# Fitting a nanobody to a helix and strand of lumazine synthase

This site on 6,7-dimethyl-8-ribityllumazine synthase from Laribacter hongkongensis poses a mixed chemical problem. A helix sets charged side chains beside leucines, and a neighbouring strand offers both hydrophobic side chains and polar backbone. A binder must cover the greasy surface without stranding polar groups away from water.

Target sequence: MNPDIVNLESNLNGEGLRIGVVMARFNLPVCEGLRDACLDELLALGVEPTDITFVTVPGALEIPLALQAMAQNEDDSYDALVALGAVIRGETYHFELVSNEAGAALTRVGLDFDIPVANGVLTCDTDEQAEARMAEKGRDCARCAVEMANLQKAFYD

Starting nanobody: QVKLEESGGGLVQAGGSLRLSCAASERPDRTLFMAWFRQAPGAEREFVAVILWFSGTTYYADSVKGRFTISRDNAKVTVYLQMNNLKREDTAVYFCAVLLLGDYTVLTLRNFYWGQGTQVTVSS

Co-folded model of the target and the binder:
């Protein structure tokens, strides 16, 4: 290893991080699987229970506005945000609209408010696909939120 | 609005056991997890244990692993802390806490609530 090279390893230590989570209620069984895995992983990474806020909204299109409200909250600032939702093609003809608009809005919130937003909105063709992926996706979102929060702190501190 | 009622604290000899309980005045379907924290005199509050309400998964502070067990009664929205092999370092006020489902219609999105605490004293 060259001793002059700065090596920034991923940091999955959740201690001291304040995390906000918004979950959609549409496709509820999948969203509950995402929720359980995400909360489980946040706690496993060391995020303290007191540092988690969890809110639900009707559907995936409502997640970005709730996250924006969290990002703008002057009384309770967050280190990272998580979106949890499921959009399944076989249930509506609006699949592409919801998937694209939700994803774009989540990215915009993160960039506009300079806060990591982990995108846990599953977009799948079938219920079976979503159910097979919900646990891993929920865990990955928790890891993404913690890692990105720590990365951002490393640049700003 | 949310009321948490802790009980089961008291004086116990080192090596002994106590069981704390905490009932929340809340609906089971709105509860995400319940937790125990403690605060020794002159110290900051520290995490002890948490149980995720729907899955039943538990996490513990390293200092209590193997000695303390958190459990729940879903229907009563009640959490328990079984404390075995108590040490003098476990002396503290123990606080129950709950995280509830929030929504974006409230002025604040904070939905973590605390009980008043119950004293646990471990003597030699």
């Amino acid at each position: 290893m060259n001793p002059d090279i700065v090596n920034l390893e991923s940091n999955l230590n959740g201690e001291g991080l304040r995390i906000g989570v918004v979950m959609a209620r549409f496709n509820l069984p999948v969203c509950e699987g995402l929720r359980d895995a995400c909360l489980d992983e946040l706690l496993a990474l060391g995020v303290e229970p007191t540092d988690i806020t969890f809110v639900t909204v009707p559907g995936a299109l409502e997640i970005p506005l709730a996250l924006q409200a969290m990002a703008q909250n002057e009384d309770d600032s967050y280190d990272a945000l998580v979106a949890l939702g499921a959009v399944i093609r076989g249930e509506t003809y609006h699949f592409e609209l919801v998937s694209n608009e939700a994803g774009a809005a989540l990215t915009r919130v993160g960039l506009d408010f300079d806060i990591p937003v982990a995108n846990g909105v599953l977009t799948c063709d079938t219920d079976e696909q979503a159910e097979a992926r919900m646990a891993e996706k929920g865990r990955d979102c928790a890891r993404c939120a913690v890692e990105m929060a720590n990365l951002q702190k490393a640049f700003y501190d | 609005q949310v009321k948490l009622e802790e009980s089961g604290g008291g004086l116990v000899q080192a090596g002994g056991s106590l069981r704390l309980s905490c009932a929340a005045s809340e609906r089971p379907d709105r509860t995400l997890f319940m937790a125990w924290f403690r605060q020794a005199p002159g110290a900051e509050r520290e995490f002890v244990a948490v149980i995720l309400w729907f899955s039943g998964t538990t996490y513990y502070a390293d200092s209590v692993k193997g000695r303390f067990t958190i459990s729940r009664d879903n229907a009563k929205v009640t959490v328990y802390l079984q404390m075995n092999n108590l040490k003098r370092e476990d002396t503290a006020v123990y606080f129950c806490a709950v995280l509830l489902l929030g929504d974006y219609t409230v002025l604040t999105l904070r939905n973590f609530y605390w009980g008043q605490g119950t004293q646990v004293t471990v003597s030699s």

All structures and outcomes here are computed rather than measured, with each mutation's effect inferred from how the predicted interface is rated. Numbering runs sequentially along each chain and follows no antibody scheme.

In the starting model, binder Phe33, Phe37, Phe47, Val50 and Phe112 gather around target Pro49. The binder's CDR2 loop lays Leu52 and Tyr59 against the helix, while CDR3 hydrogen bonds to the strand at target Phe54. Each candidate is made from the best design so far, called the parent.

## Threonine 108 to glycine

With glycine at 108, the candidate scores above the starting design and becomes the parent. Binder Thr108 has no stable contact, and Gly108 only grazes target Val55. Glycine may let CDR3 settle more easily, but the contacts alone do not explain the gain.

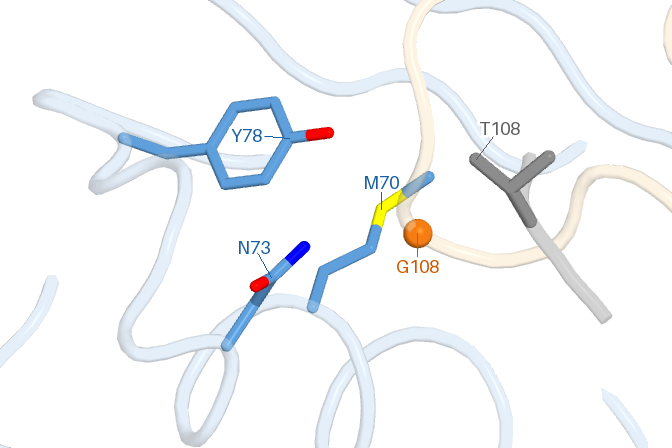
Threonine 108 to glycine is shown with the old binder laid onto the new pose, the old residue gray, the new orange, and target Met70, Asn73 and Tyr78 blue. In every panel, a dashed line is a polar contact in that particular model; the text follows the consensus of the predictions, so the two can differ.

## Tyrosine 104 to methionine, leucine 107 to arginine, glycine 108 to arginine, asparagine 111 to aspartate

This candidate ranks worse than the parent. Binder Met104 gains packing against target Val55, but neither arginine finds a lasting partner. Binder Asp111 loses asparagine's hydrogen bond to the target Phe54 backbone, plausibly because a carboxylate cannot donate one. Binder Tyr59 also loses a bond to target Asp40, so no single cause stands out.

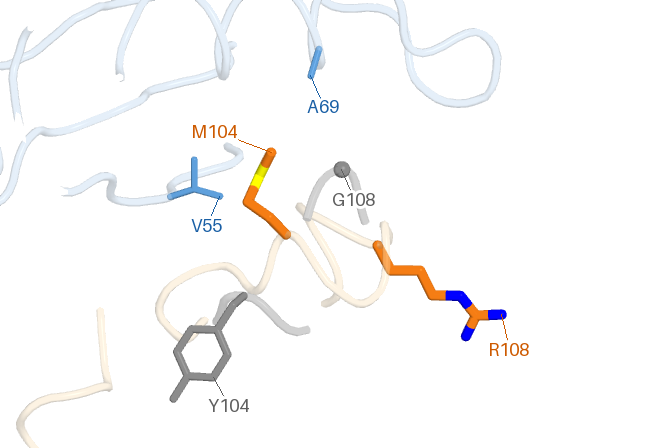
Glycine 108 to arginine and tyrosine 104 to methionine appear near target Val55 and Ala69, with the old binder overlaid on the new pose.

## Phenylalanine 54 to arginine, leucine 99 to glutamine, arginine 110 to phenylalanine, phenylalanine 112 to proline

The combination underperforms the parent in silico. Binder Arg54 forms salt bridges with target Glu32 and Asp36, though it sits near the like-charged Arg35. Binder Phe110 trades the salt bridge to target Asp76 for contact with Thr53, and binder Pro112 no longer covers target Pro49. Binder Asn111 also loses its strand bond. These CDR3 losses may outweigh the new charge pairs.

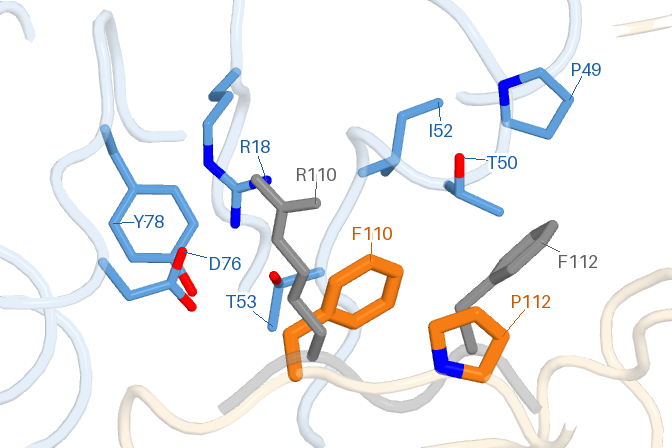
Arginine 110 to phenylalanine and phenylalanine 112 to proline are drawn with target Pro49, Thr50, Thr53 and Asp76.

## Leucine 52 to tyrosine, tyrosine 59 to phenylalanine, leucine 99 to alanine, aspartate 103 to alanine

This set scores far below the parent, and its placement on the target is unreliable. In the parent, binder Leu52 rests against target Leu39, Asp40 and Leu43, and binder Tyr59 hydrogen bonds to both the side chain and backbone of that aspartate. Crowding at 52 and the missing hydroxyl at 59 are plausible causes, though neither is isolated.

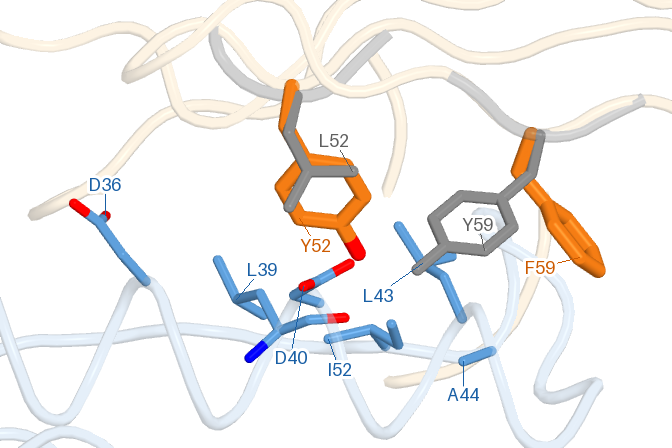
Leucine 52 to tyrosine and tyrosine 59 to phenylalanine are laid onto the parent's pose beside target Leu39, Asp40 and Leu43.

## Tyrosine 59 to leucine

Leucine at 59 ranks worse, and the parent stays. It still touches target Leu43 but gives up Ala44 and both hydrogen bonds to Asp40. Binder Thr57 picks up a bond to that aspartate without restoring the rank. This single mutation suggests that tyrosine's reach and hydroxyl suit the helix better than hydrophobicity alone.

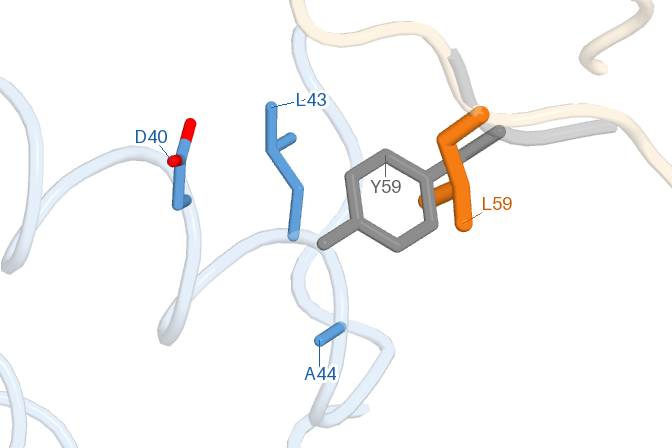
Tyrosine 59 to leucine is shown against target Asp40, Leu43 and Ala44.

## Threonine 57 to isoleucine, tyrosine 59 to isoleucine, leucine 101 to phenylalanine, arginine 110 to serine

The candidate ranks far worse and yields no trustworthy binding geometry. The mutations remove the side chains that hydrogen bond to target Asp40 and pair with Asp76, and they enlarge a leucine that lies against target Phe54 and Thr56. Losing polar anchors in both loops may be too much to absorb.

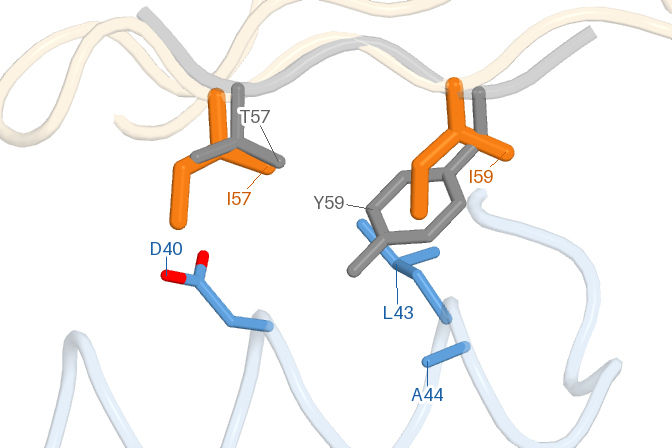
Tyrosine 59 to isoleucine and threonine 57 to isoleucine appear with target Asp40, Leu43 and Ala44.

## Threonine 58 to alanine, leucine 109 to glutamate

This pair outperforms the parent in silico and is carried forward. Binder position 58 has no persistent contact either way. Binder Leu109 brushes target Thr53, Asn73 and Tyr78, whereas glutamate brushes only Thr53, and binder Asn111 loses its strand bond. The contacts leave this improvement unexplained.

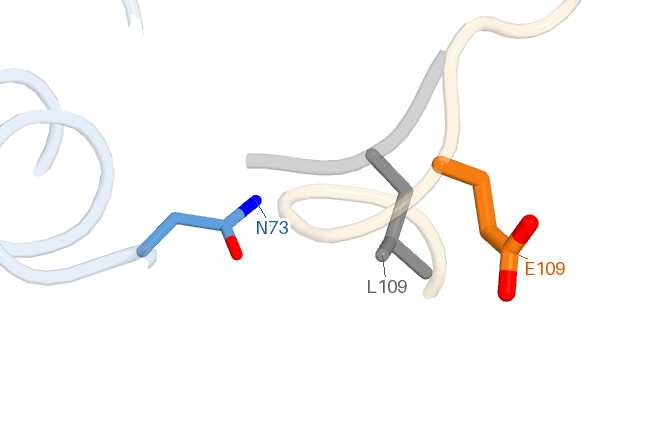
Leucine 109 to glutamate is drawn near target Asn73.

## Leucine 107 to proline, phenylalanine 112 to tryptophan

Together these score far below the parent. Binder Leu107 packs against target Val55, while proline merely skims Asn73. Binder Trp112 retains contact with target Pro49 and Thr50. Nearby, binder Gly102 moves its backbone bond from target Phe54 to Thr56, and binder Arg110 loses contacts with target Arg18 and Thr50. Proline's constrained backbone may distort CDR3, though the pair does not separate the two effects.

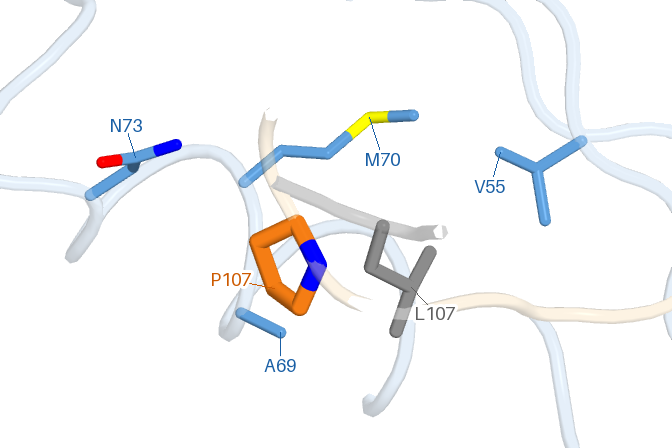
Leucine 107 to proline is shown with target Val55, Ala69, Met70 and Asn73.

## Aspartate 103 to proline, asparagine 111 to glutamine

In silico, the candidate underperforms the parent. Binder Pro103 exchanges a glancing contact with target Val55 for one with Thr56, and binder Gln111 just reaches target Phe54. Binder Gly102 loses its backbone bond to that phenylalanine, perhaps because the adjacent proline reshapes the loop.

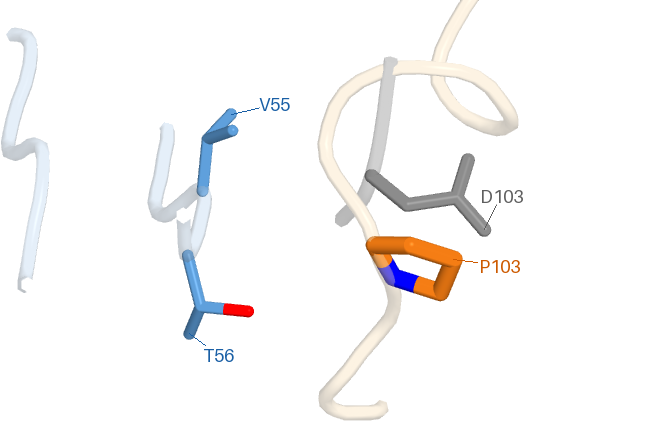
Aspartate 103 to proline appears beside target Val55 and Thr56.

## Phenylalanine 54 to serine, alanine 58 to threonine, leucine 100 to isoleucine, glutamate 109 to arginine

This candidate ranks about level with the parent, which is retained. Binder Ser54 replaces packing against target Arg35 with a hydrogen bond to Asp36. Binder Arg109 bonds through its backbone to target Arg18 and Thr53, and binder Gly108 and Asn111 also gain bonds. However, binder Phe112 leaves target Pro49, so gains and losses may cancel.

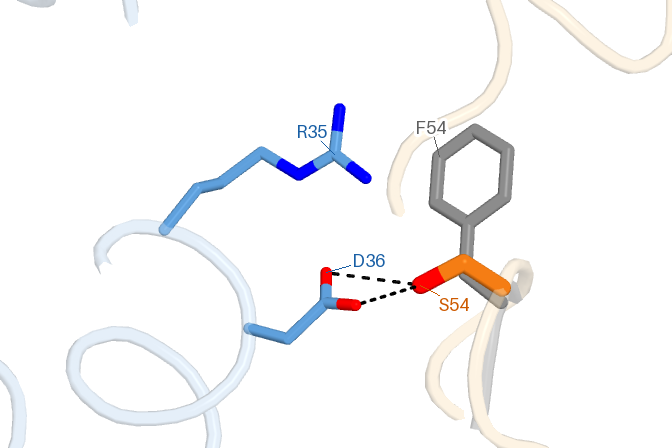
Phenylalanine 54 to serine is drawn with target Arg35 and Asp36.

## Phenylalanine 33 to arginine, leucine 52 to phenylalanine

The pair ranks far worse than the parent and cannot be placed with confidence. Binder Phe33 ordinarily lies against target Pro49, and binder Leu52 against the helix. A charge in this hydrophobic patch, or a rigid ring where leucine fits, could each disrupt it.

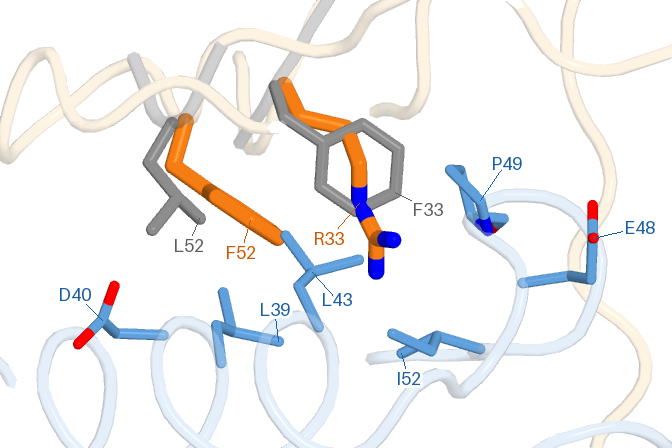
Leucine 52 to phenylalanine and phenylalanine 33 to arginine are laid onto the parent's pose near target Leu39, Leu43 and Pro49.

## Serine 55 to arginine, threonine 57 to serine, asparagine 111 to glutamine, phenylalanine 112 to tryptophan

This set scores above the parent and replaces it. Where binder Ser55 has no steady partner, arginine lies along target Asp36 and forms a salt bridge with Asp40. Binder Ser57 turns a faint contact with target Asp40 into a hydrogen bond. Binder Gln111 bonds to the target Phe54 backbone, and binder Trp112 covers target Pro49 and Thr50.

The pose shifts, bringing binder Phe33 onto target Leu39 and Ile52 while binder Gly102 loses its strand bond, which is evidently dispensable here. Complementing the acidic helix plausibly helps, but no mutation earns sole credit. Gln111 and Trp112 each appear in an earlier losing pair, which casts more suspicion on the accompanying prolines.

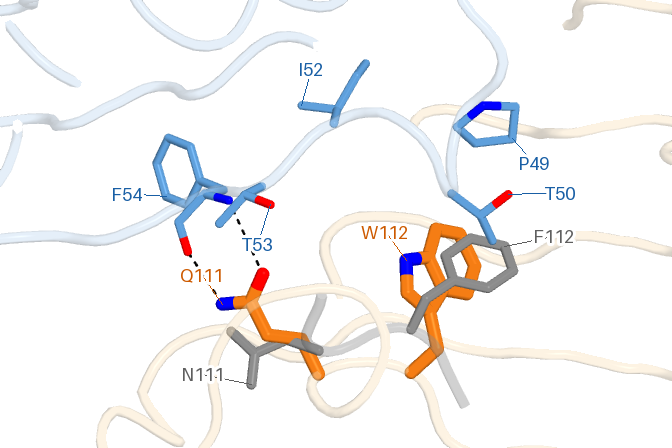
Phenylalanine 112 to tryptophan and asparagine 111 to glutamine appear with target Pro49, Thr50 and Phe54.

## Phenylalanine 33 to tyrosine

Tyrosine at 33 underperforms the parent in silico by a wide margin, leaving no dependable pose. Binder Phe33 sits among target Leu39, Leu43, Pro49 and Ile52. The only addition is a hydroxyl, so this nonpolar pocket probably lacks either room or a hydrogen bond partner for it.

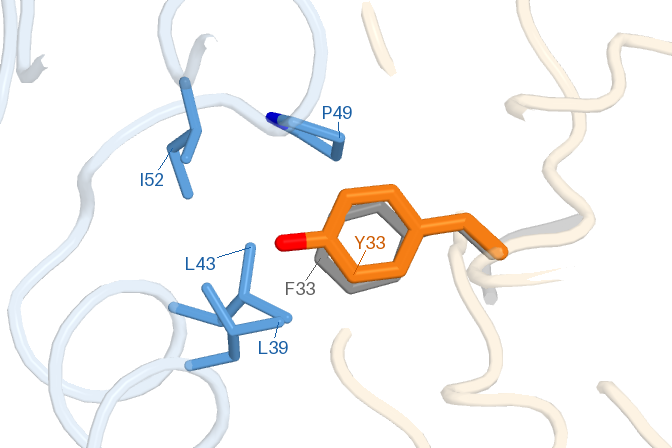
Phenylalanine 33 to tyrosine is shown among target Leu39, Leu43, Pro49 and Ile52.

## Phenylalanine 54 to serine, valine 106 to glycine

The candidate ranks better, and both mutations are kept. Binder Ser54 again trades contact with target Arg35 for a hydrogen bond to Asp36, while neither residue at 106 steadily touches the target. Binder Glu109 gains a backbone bond with target Thr50, and binder Phe33 loses target Ile52. Serine's earlier appearance in a tie suggests that glycine's flexibility or the changed surroundings may contribute.

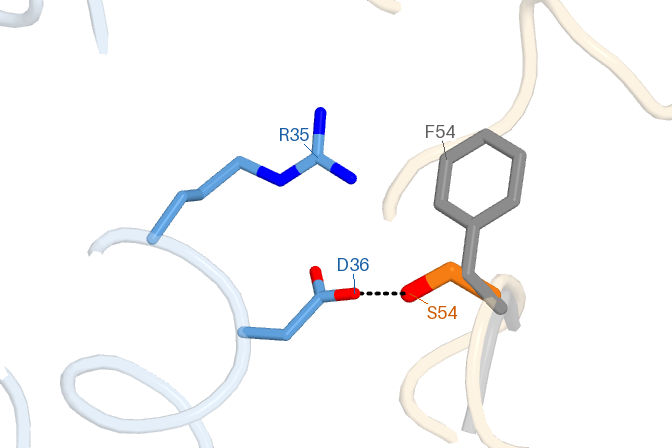
Phenylalanine 54 to serine appears beside target Arg35 and Asp36.

## Leucine 107 to valine

Valine at 107 scores on a par with the parent and is not adopted. It keeps leucine's contact with target Thr53 and adds Asp76, suggesting that either aliphatic side chain fits.

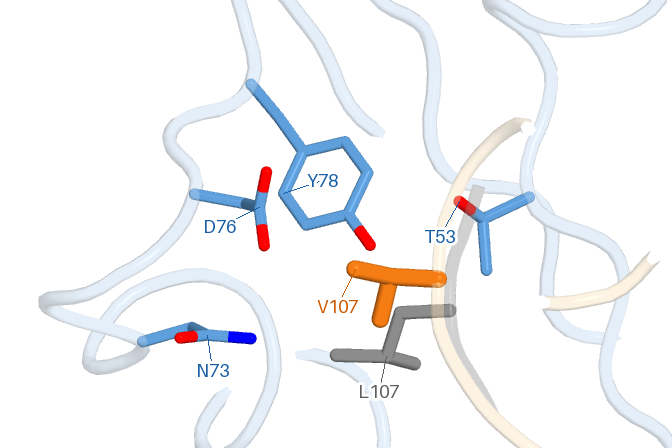
Leucine 107 to valine is drawn with target Thr53, Asn73, Asp76 and Tyr78.

## The resulting design and what the target favors

The best design carries binder Ser54, Arg55, Ser57, Ala58, Gly106, Gly108, Glu109, Gln111 and Trp112. It ranks far better than the start, with a confidently predicted interface.

Final sequence: QVKLEESGGGLVQAGGSLRLSCAASERPDRTLFMAWFRQAPGAEREFVAVILWSRGSAYYADSVKGRFTISRDNAKVTVYLQMNNLKREDTAVYFCAVLLLGDYTGLGERQWYWGQGTQVTVSS

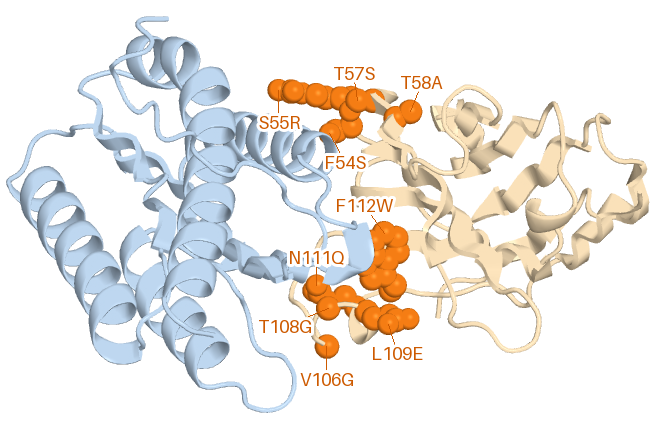
The whole final complex shows the target in pale blue and the binder in pale orange, with side chains that differ from the start as orange spheres.

The predictions favor a hydrophobic centre, with binder Phe33 against target Leu39, Leu43 and Pro49, binder Leu52 on the helix, and an aromatic residue at binder 112 over target Pro49 and Thr50. Around it they favor partners for the target's aspartates: binder Ser54 for Asp36, binder Arg55, Ser57 and Tyr59 for Asp40, and binder Arg110 for Asp76. Along the strand, they favor a CDR3 that makes backbone hydrogen bonds, with glycine at 108 and an amide at 111.

The clearest things to avoid, each tested alone, are a hydroxyl on binder Phe33 and leucine in place of binder Tyr59. Less directly, the predictions also disfavor aromatic rings at binder 52, removal of Arg110, and prolines in CDR3.